# Design review: an antibody Fv against AlpA

The target is prophage CP4-57 regulatory protein (AlpA): MKIQTTTFIPVQRKPKDRLVRERECRAITGLARQRRWELEKQGKFPKRVYLGKRSVAWRLSDLEKWIEEVSENGLI

The starting Fv, with heavy (HC) and light (LC) chains each numbered sequentially: VH: QITLKESGPTLVKPTQTLTLTCTFSGFSPSESIVHDSWIRQPPGKALEWLALINPYGGALNNPSLKSRLTVTKDTSKNQVVLTMTNMDPVDTATYYCARLDIDTQDEYWGQGTLVTVSS VL: DIQMTQSPSSLSTSVGDRVTITCRASQGINKDLAWYQQKPGKAPKLLIYEASSLASGVASRFSGSGSGTDFTFTISSLQPEDVATYFCQQYYTLRRTFGQGTKLEIK

Computed backbone of the complex, before any changes:
């Protein structure tokens, strides 16, 4: 079927928040698991979301907010 | 084949703002998760990490320099840009960009560019 | 800040000798340590990551060990092409810090 439209509007708005796992969390934050755990215990890193017994994730929005806060208040 | 090239001025006067561009070639942008970094090395001295920028454009700057540093990423141009304000002779160094592939642990460096800050 | 202290600052030895360089972190960094090789006028080259993992394409004569605060880099049999300055780097914290380097020369 042919589409008759002069306008293409892609669905490319900011995606809904999502959960990210260990590898992507490392890529976003630049920190490995043990350092993030230490910071979380101090209230200086977003809390983990548990997906199951041994399955953890983080909200992307929490990590992005953390990046902004660290940039303004200093690296840890 | 991935290559990195730093470009920008090689001589800067004190108080001026330095802008350096790192251009990536041969990289497949949609398949790899990477960190991009800026690192400098004053002549005869240790390397100093300046900043990391994540795959999504979030920058994490060295806190000893954070108020002076801005790092941005333009994936459409395959570029990462460092801006450093209020340059001083102590900032004279070779500036490198580097990319780390998180999955393979392969790390790629540019050739470096010497930036001299003098009156 | 985590300070990285290398020892020795320079080393002169013979082809075929075993070379050992140490790196001490001012606080625990788990195994988040890399070793780099830098030849004059060149960018650093990653040799070892995660304290002991060999980077792609790196000769097996290079090795690393350690955890926590004390780390060792070893060249099992020195080759002429190994003349360089060697650096450790911690990446446990976001502010990566480097050792001052060990200059390796051949007698």
């Amino acid at each position: 079927m042919k589409i008759q439209t002069t306008t293409f509007i892609p669905v490319q708005r900011k995606p809904k928040d999502r959960l990210v796992r260990e590898r992507e969390c490392r890529a976003i934050t630049g920190l490995a698991r043990q350092r993030r755990w230490e910071l979380e215990k101090q209230g200086k890193f977003p809390k983990r979301v548990y997906l199951g017994k041994r399955s953890v994730a983080w909200r992307l929005s929490d990590l992005e907010k953390w990046i902004e806060e660290v940039s303004e208040n200093g690296l840890i | 084949q991935i290559t990195l090239k730093e470009s920008g001025p090689t001589l800067v006067k004190p108080t001026q703002t330095l802008t350096l561009t790192c251009t990536f070639s041969g990289f497949s942008p949609s398949e790899s998760i990477v960190h991009d970094s800026w690192i400098r090395q004053p002549p005869g001295k240790a390397l100093e990490w300046l900043a990391l920028i994540n795959p999504y454009g979030g920058a994490l700057n060295n806190p000893s320099l954070k108020s002076r540093l801005t790092v941005t990423k333009d994936t459409s141009k395959n570029q990462v840009v460092l801006t450093m304000t209020n340059m001083d002779p102590v900032d004279t160094a070779t500036y490198y960009c580097a990319r780390l592939d998180i999955d393979t642990q392969d790390e790629y460096w540019g050739q470096g560019t010497l930036v001299t800050v003098s009156s | 800040d985590i300070q990285m202290t290398q020892s020795p600052s320079s080393l002169s030895t013979s082809v075929g000798d075993r070379v050992t360089i140490t790196c001490r972190a001012s606080q625990g960094i788990n195994k988040d340590l890399a070793w780099y090789q830098q030849k004059p006028g060149k960018a650093p080259k990653l040799l070892i990551y995660e304290a002991s993992s060999l980077a792609s394409g790196v000769a097996s004569r290079f090795s690393g060990s350690g955890s926590g605060t004390d780390f060792t880099f070893t060249i099992s049999s020195l080759q002429p092409e190994d003349v360089a300055t060697y650096f450790c780097q911690q990446y446990y914290t976001l502010r990566r810090t480097f050792g001052q380097g060990t200059k390796l020369e051949i007698k």

Every structure and binding outcome here is predicted by computation, not measured.

## Round 1: LC 91 and 93

Applied together, LC Tyr91Ser and Thr93Lys are predicted to benefit binding greatly, and both enter the working design. These CDR-L3 positions only graze the target, before and after. Elsewhere, LC Asn30 gains hydrogen bonds to target Gln34 and Glu38, and HC Tyr56 to target Arg18, while HC His35 and Trp49 lose contacts. The gain may reflect a resettled interface, and neither substitution can be credited alone.

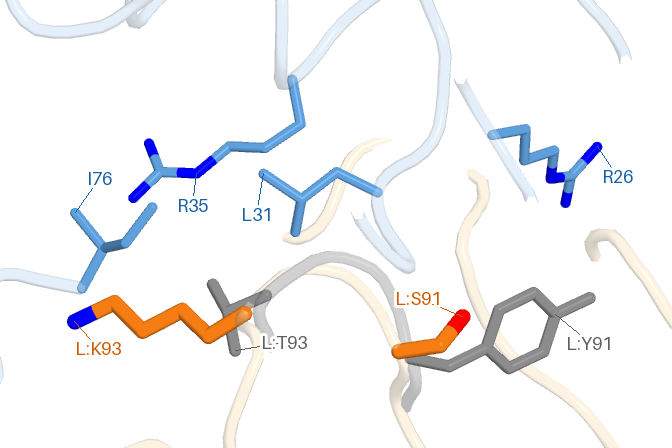
LC Tyr91Ser and Thr93Lys, with old side chains gray, new ones orange, and target Arg26, Leu31, Arg35 and Ile76 blue. Throughout, dashed lines are the polar contacts of just the one model drawn; the text goes by what most predictions agree on, which may be fewer bonds.

## Round 2: LC 92

Once LC Tyr92Ser is introduced, binding is expected to fall far below that of the working design. The tyrosine lies against target Arg35 and Glu38 and hydrogen-bonds to both; the variant has no reliable modelled placement. Serine keeps a hydroxyl but probably lacks the necessary reach and packing surface.

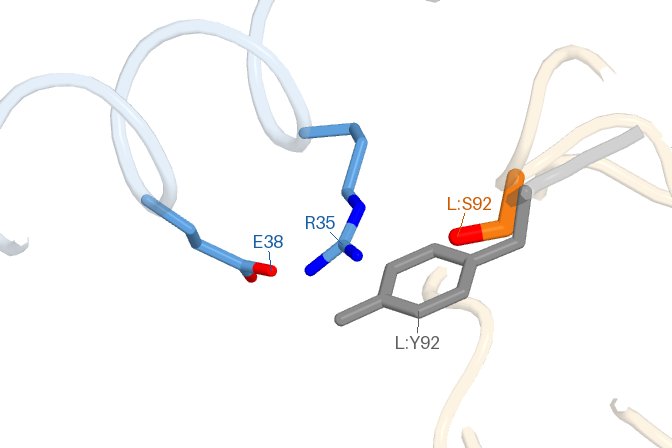
LC Tyr92Ser, overlaid on the earlier pose beside target Arg35 and Glu38.

## Round 3: HC 54 and LC 32

With HC Asn54Ser and LC Asp32Tyr, the Fv is predicted to grip the target far less well. HC Asn54, in CDR-H2, rests on target Ile28 and hydrogen-bonds to its backbone, while LC Asp32 skims target Ala32 and Arg35. The variant cannot be placed confidently. A lost hydrogen bond or added bulk could each be responsible.

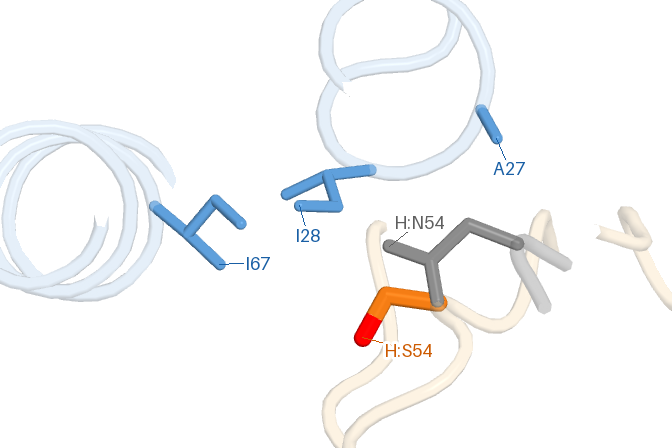
HC Asn54Ser near target Ala27, Ile28 and Ile67.

## Round 4: HC 58

There is reason to expect that HC Gly58Arg leaves binding about the same, so glycine stays. Glycine brushes target Ile67, and arginine adds only glancing contact with target Glu64 and Glu68, without a salt bridge. Gains elsewhere at target Ala27 and Gly30 may offset losses at Ser71 and Ile67.

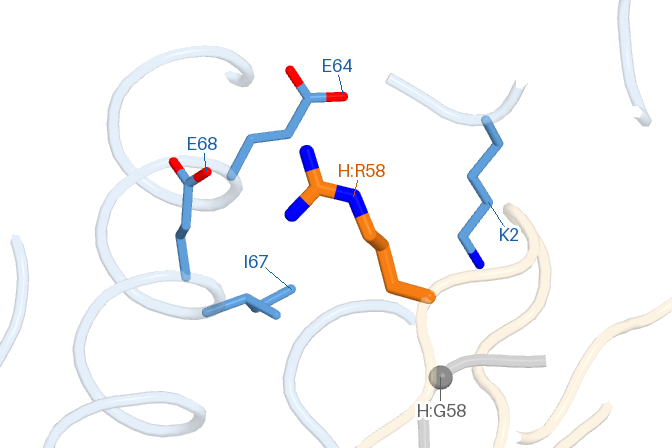
HC Gly58Arg with target Glu64, Ile67 and Glu68.

## Round 5: LC 96

Applied to the working design, LC Arg96Lys is predicted to harm binding and is set aside. Arginine hydrogen-bonds to the backbone of target Gly30, which lysine scarcely reaches. LC Lys93 also comes close to the like-charged target Arg35. Since the substitution preserves charge, arginine's longer reach and guanidinium group probably matter.

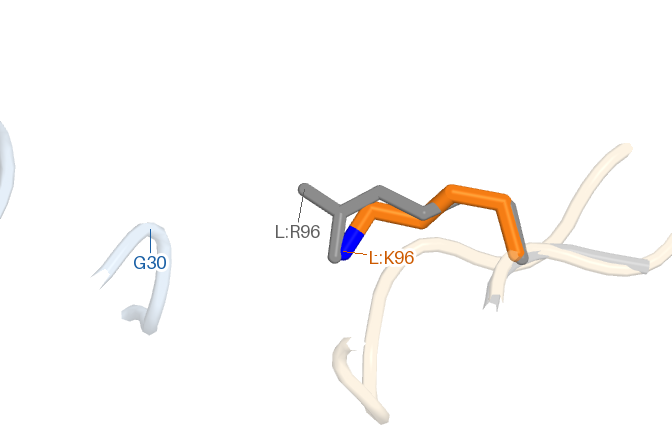
LC Arg96Lys beside target Gly30, with the old binder overlaid on the new pose.

## Round 6: HC 31 and 56

Once HC Glu31Gly and Tyr56His are made, binding is expected to increase, and both are carried forward. HC 31, in CDR-H1, has no steady target contact in either form. Histidine keeps tyrosine's hydrogen bonds to target Arg18 and Glu24, while its packing shifts from target Glu24 and Ile28 to Ile28 and Leu60. HC His35 regains its bond to the target Ala27 backbone. The smaller ring may fit better, but its effect is not isolated.

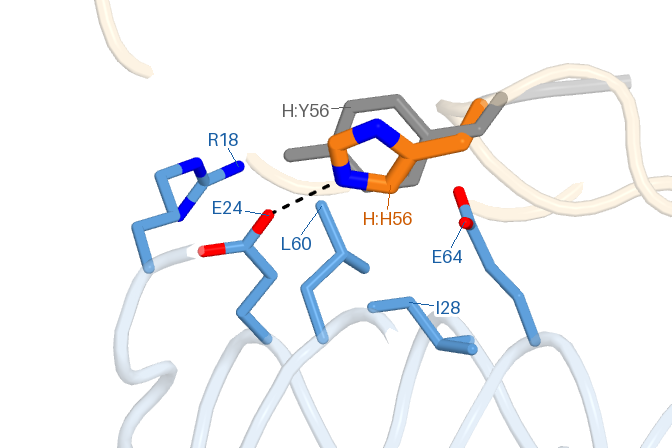
HC Tyr56His among target Arg18, Glu24, Ile28 and Leu60.

## Round 7: HC 56 and LC 50

With HC His56Ala and LC Glu50Asp, the predicted hold on the target is much weaker, and no dependable pose emerges. Alanine cannot supply histidine's side-chain hydrogen bonds. In CDR-L2, the shorter aspartate may struggle to preserve glutamate's salt bridge with target Arg26. Either loss could explain the drop.

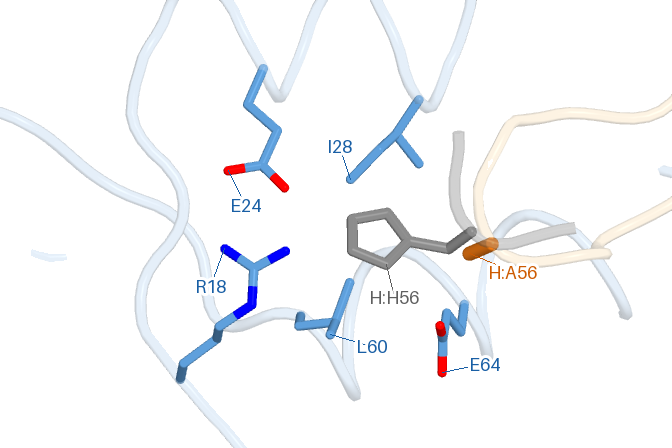
HC His56Ala with target Arg18, Glu24, Ile28 and Leu60.

## Round 8: LC 32 and 94

There is reason to expect that LC Asp32Arg and Leu94Tyr make binding far weaker. LC Leu94 nestles against target Leu31, Trp66, Val70 and Ile76, where tyrosine may be too large. The new arginine could also repel target Arg35. Both explanations are tentative because the variant's placement is uncertain.

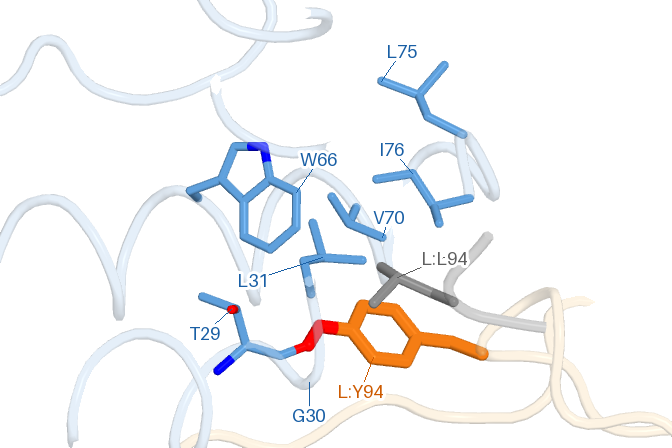
LC Leu94Tyr near target Leu31, Trp66, Val70 and Ile76.

## Round 9: HC 55

Applied alone, HC Pro55Tyr is predicted to be detrimental to binding, so proline stays. Tyrosine retains the packing against target Ala27 and Ile28 and adds packing and a hydrogen bond at Glu24. However, HC His56 loses its own bond to that glutamate, and HC His35 its bond to target Ala27. The new contacts apparently cost more than they contribute.

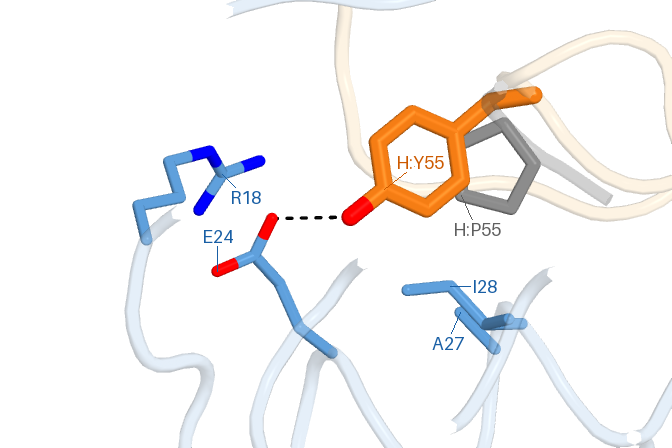
HC Pro55Tyr beside target Glu24, Ala27 and Ile28.

## Round 10: HC 55 and 56

Once HC Pro55Gly and His56Gln are combined, binding is expected to decrease sharply. The original pair covers target Ala27 and Ile28 and bonds to Arg18 and Glu24, whereas the variant finds no convincing pose. Glycine may loosen CDR-H2, and glutamine, although polar, may not reproduce the ring's packing.

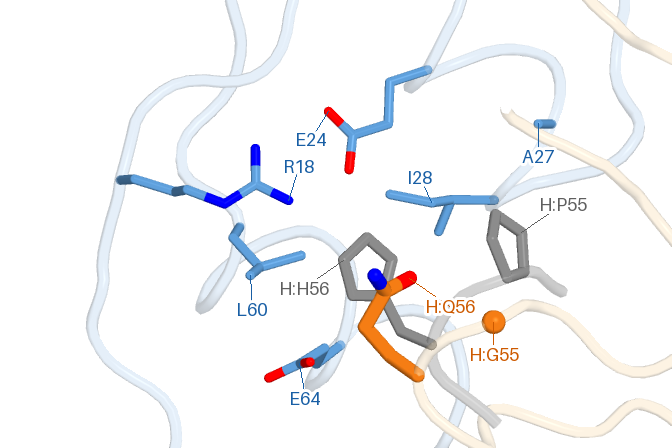
HC Pro55Gly and His56Gln, overlaid on the earlier pose near target Arg18, Glu24, Ala27 and Ile28.

## Round 11: HC 56 and 103

With HC His56Arg and Asp103Leu, the modelled grip is far poorer and the bound arrangement is unresolved. Leucine cannot form the salt bridge that HC Asp103, in CDR-H3, makes with target Arg23. The new arginine would also replace a hydrogen-bond partner of target Arg18 with a potentially repulsive charge.

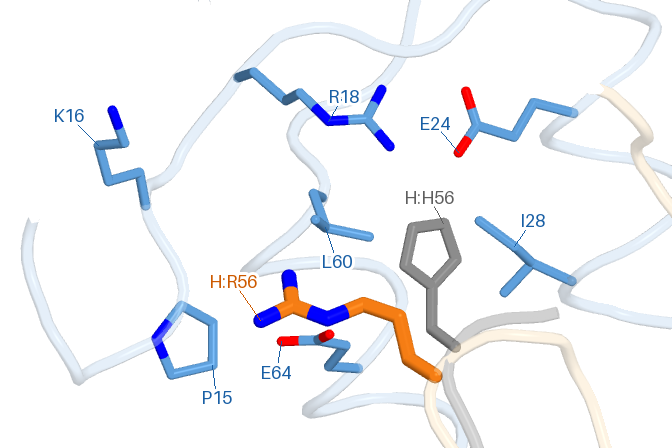
HC His56Arg, overlaid on the earlier pose near target Arg18, Glu24 and Ile28.

## Round 12: LC 94

There is reason to expect that LC Leu94Ala makes binding stronger, and it joins the working design. Leucine's hydrophobic contacts and its backbone hydrogen bond with target Ile76 give way to alanine packing against target Leu75. LC Arg96 now also rests on target Gly30. The contacts alone do not explain the gain, though a smaller residue may let CDR-L3 settle more comfortably.

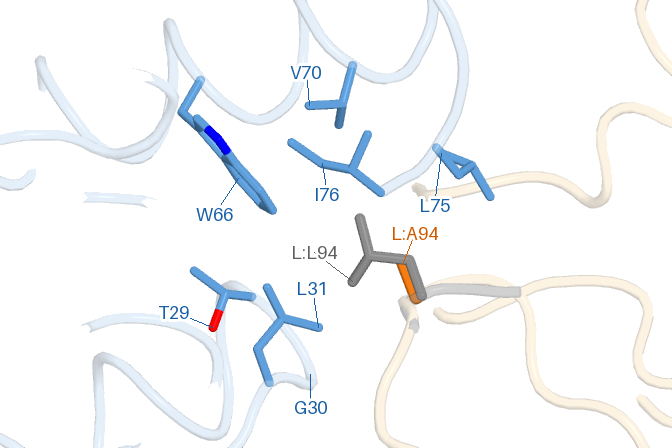
LC Leu94Ala among target Gly30, Leu31, Trp66, Leu75 and Ile76.

## Round 13: HC 52 and 103

Applied jointly, HC Leu52Val and Asp103Tyr are predicted to damage binding severely, leaving no trustworthy pose. HC Leu52 only skirts target Ala27, Ile28 and Gly30, whereas HC Asp103 pairs with target Arg23. Losing that charge is a plausible cause, but valine may contribute.

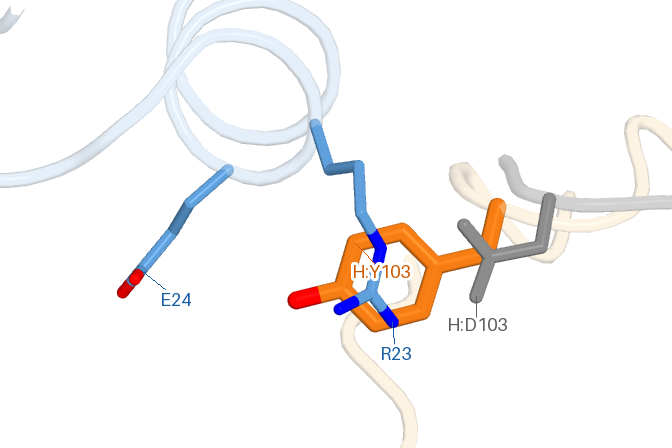
HC Asp103Tyr, overlaid on the earlier pose beside target Arg23 and Glu24.

## Round 14: HC 55 and LC 92

Once HC Pro55Tyr is paired with LC Tyr92Phe, binding is expected to drop steeply, with no well-defined complex. Phenylalanine keeps the ring but lacks the hydroxyl for hydrogen bonding at target Arg35 and Glu38. That loss probably matters, although HC Pro55Tyr is already unfavorable alone in round 9.

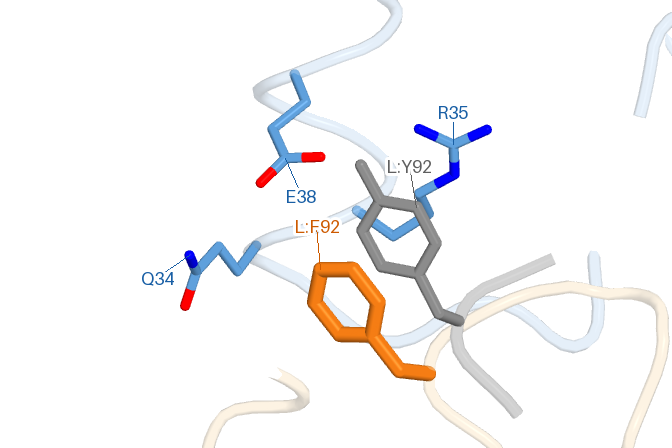
LC Tyr92Phe with target Gln34, Arg35 and Glu38.

## Round 15: HC 103 and LC 92

With HC Asp103Glu and LC Tyr92Leu, the Fv is predicted to hold the target far more weakly, and its position is uncertain. Glutamate keeps the charge facing target Arg23 but lengthens the side chain. Leucine removes both ring and hydroxyl beside target Arg35 and Glu38. Round 2 suggests that losing tyrosine could suffice, so tolerance for glutamate remains unknown.

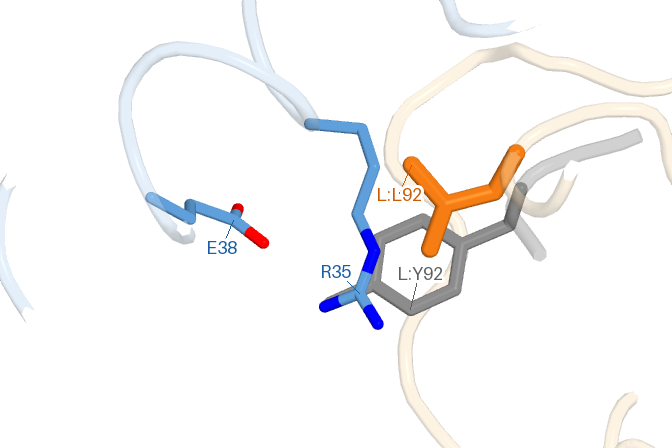
LC Tyr92Leu, overlaid on the earlier pose near target Arg35 and Glu38.

## The best design and what AlpA favors

The round 12 design ranks highest, with predicted binding far better than the start. It carries HC Glu31Gly and Tyr56His, plus LC Tyr91Ser, Thr93Lys and Leu94Ala.

Its sequence: VH: QITLKESGPTLVKPTQTLTLTCTFSGFSPSGSIVHDSWIRQPPGKALEWLALINPHGGALNNPSLKSRLTVTKDTSKNQVVLTMTNMDPVDTATYYCARLDIDTQDEYWGQGTLVTVSS VL: DIQMTQSPSSLSTSVGDRVTITCRASQGINKDLAWYQQKPGKAPKLLIYEASSLASGVASRFSGSGSGTDFTFTISSLQPEDVATYFCQQSYKARRTFGQGTKLEIK

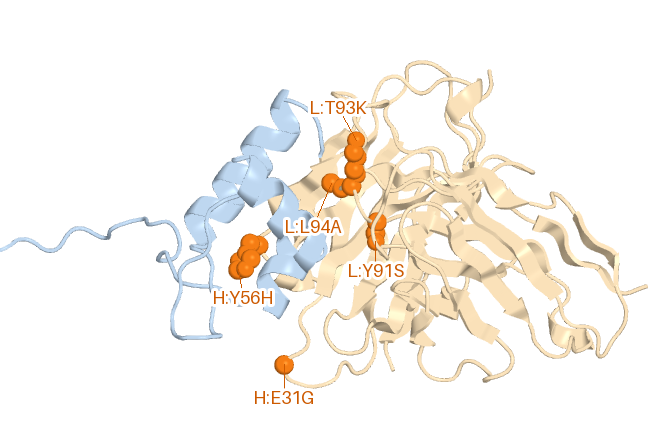
The final complex, with the target pale blue, the binder pale orange and side chains that differ from the start as orange spheres.

The predictions favor precisely sized polar side chains against AlpA's charged helices and exposed backbone. Single substitutions support tyrosine at LC 92 for target Arg35 and Glu38, arginine at LC 96 for the target Gly30 backbone, proline at HC 55 against target Ala27 and Ile28, and a small alanine at LC 94 beside target Leu75.

Paired substitutions give less direct support for histidine at HC 56 between target Arg18 and Glu24, asparagine at HC 54 for the target Ile28 backbone, and the acids HC Asp103 and LC Glu50 opposite target Arg23 and Arg26, respectively. LC Ser91 and Lys93 are favored as a pair.

The models argue against shortening the hydrogen-bonding side chains, removing those acids, or placing bulky aromatics at HC 55 and probably LC 94. An added contact offers little predicted benefit when neighboring residues lose theirs.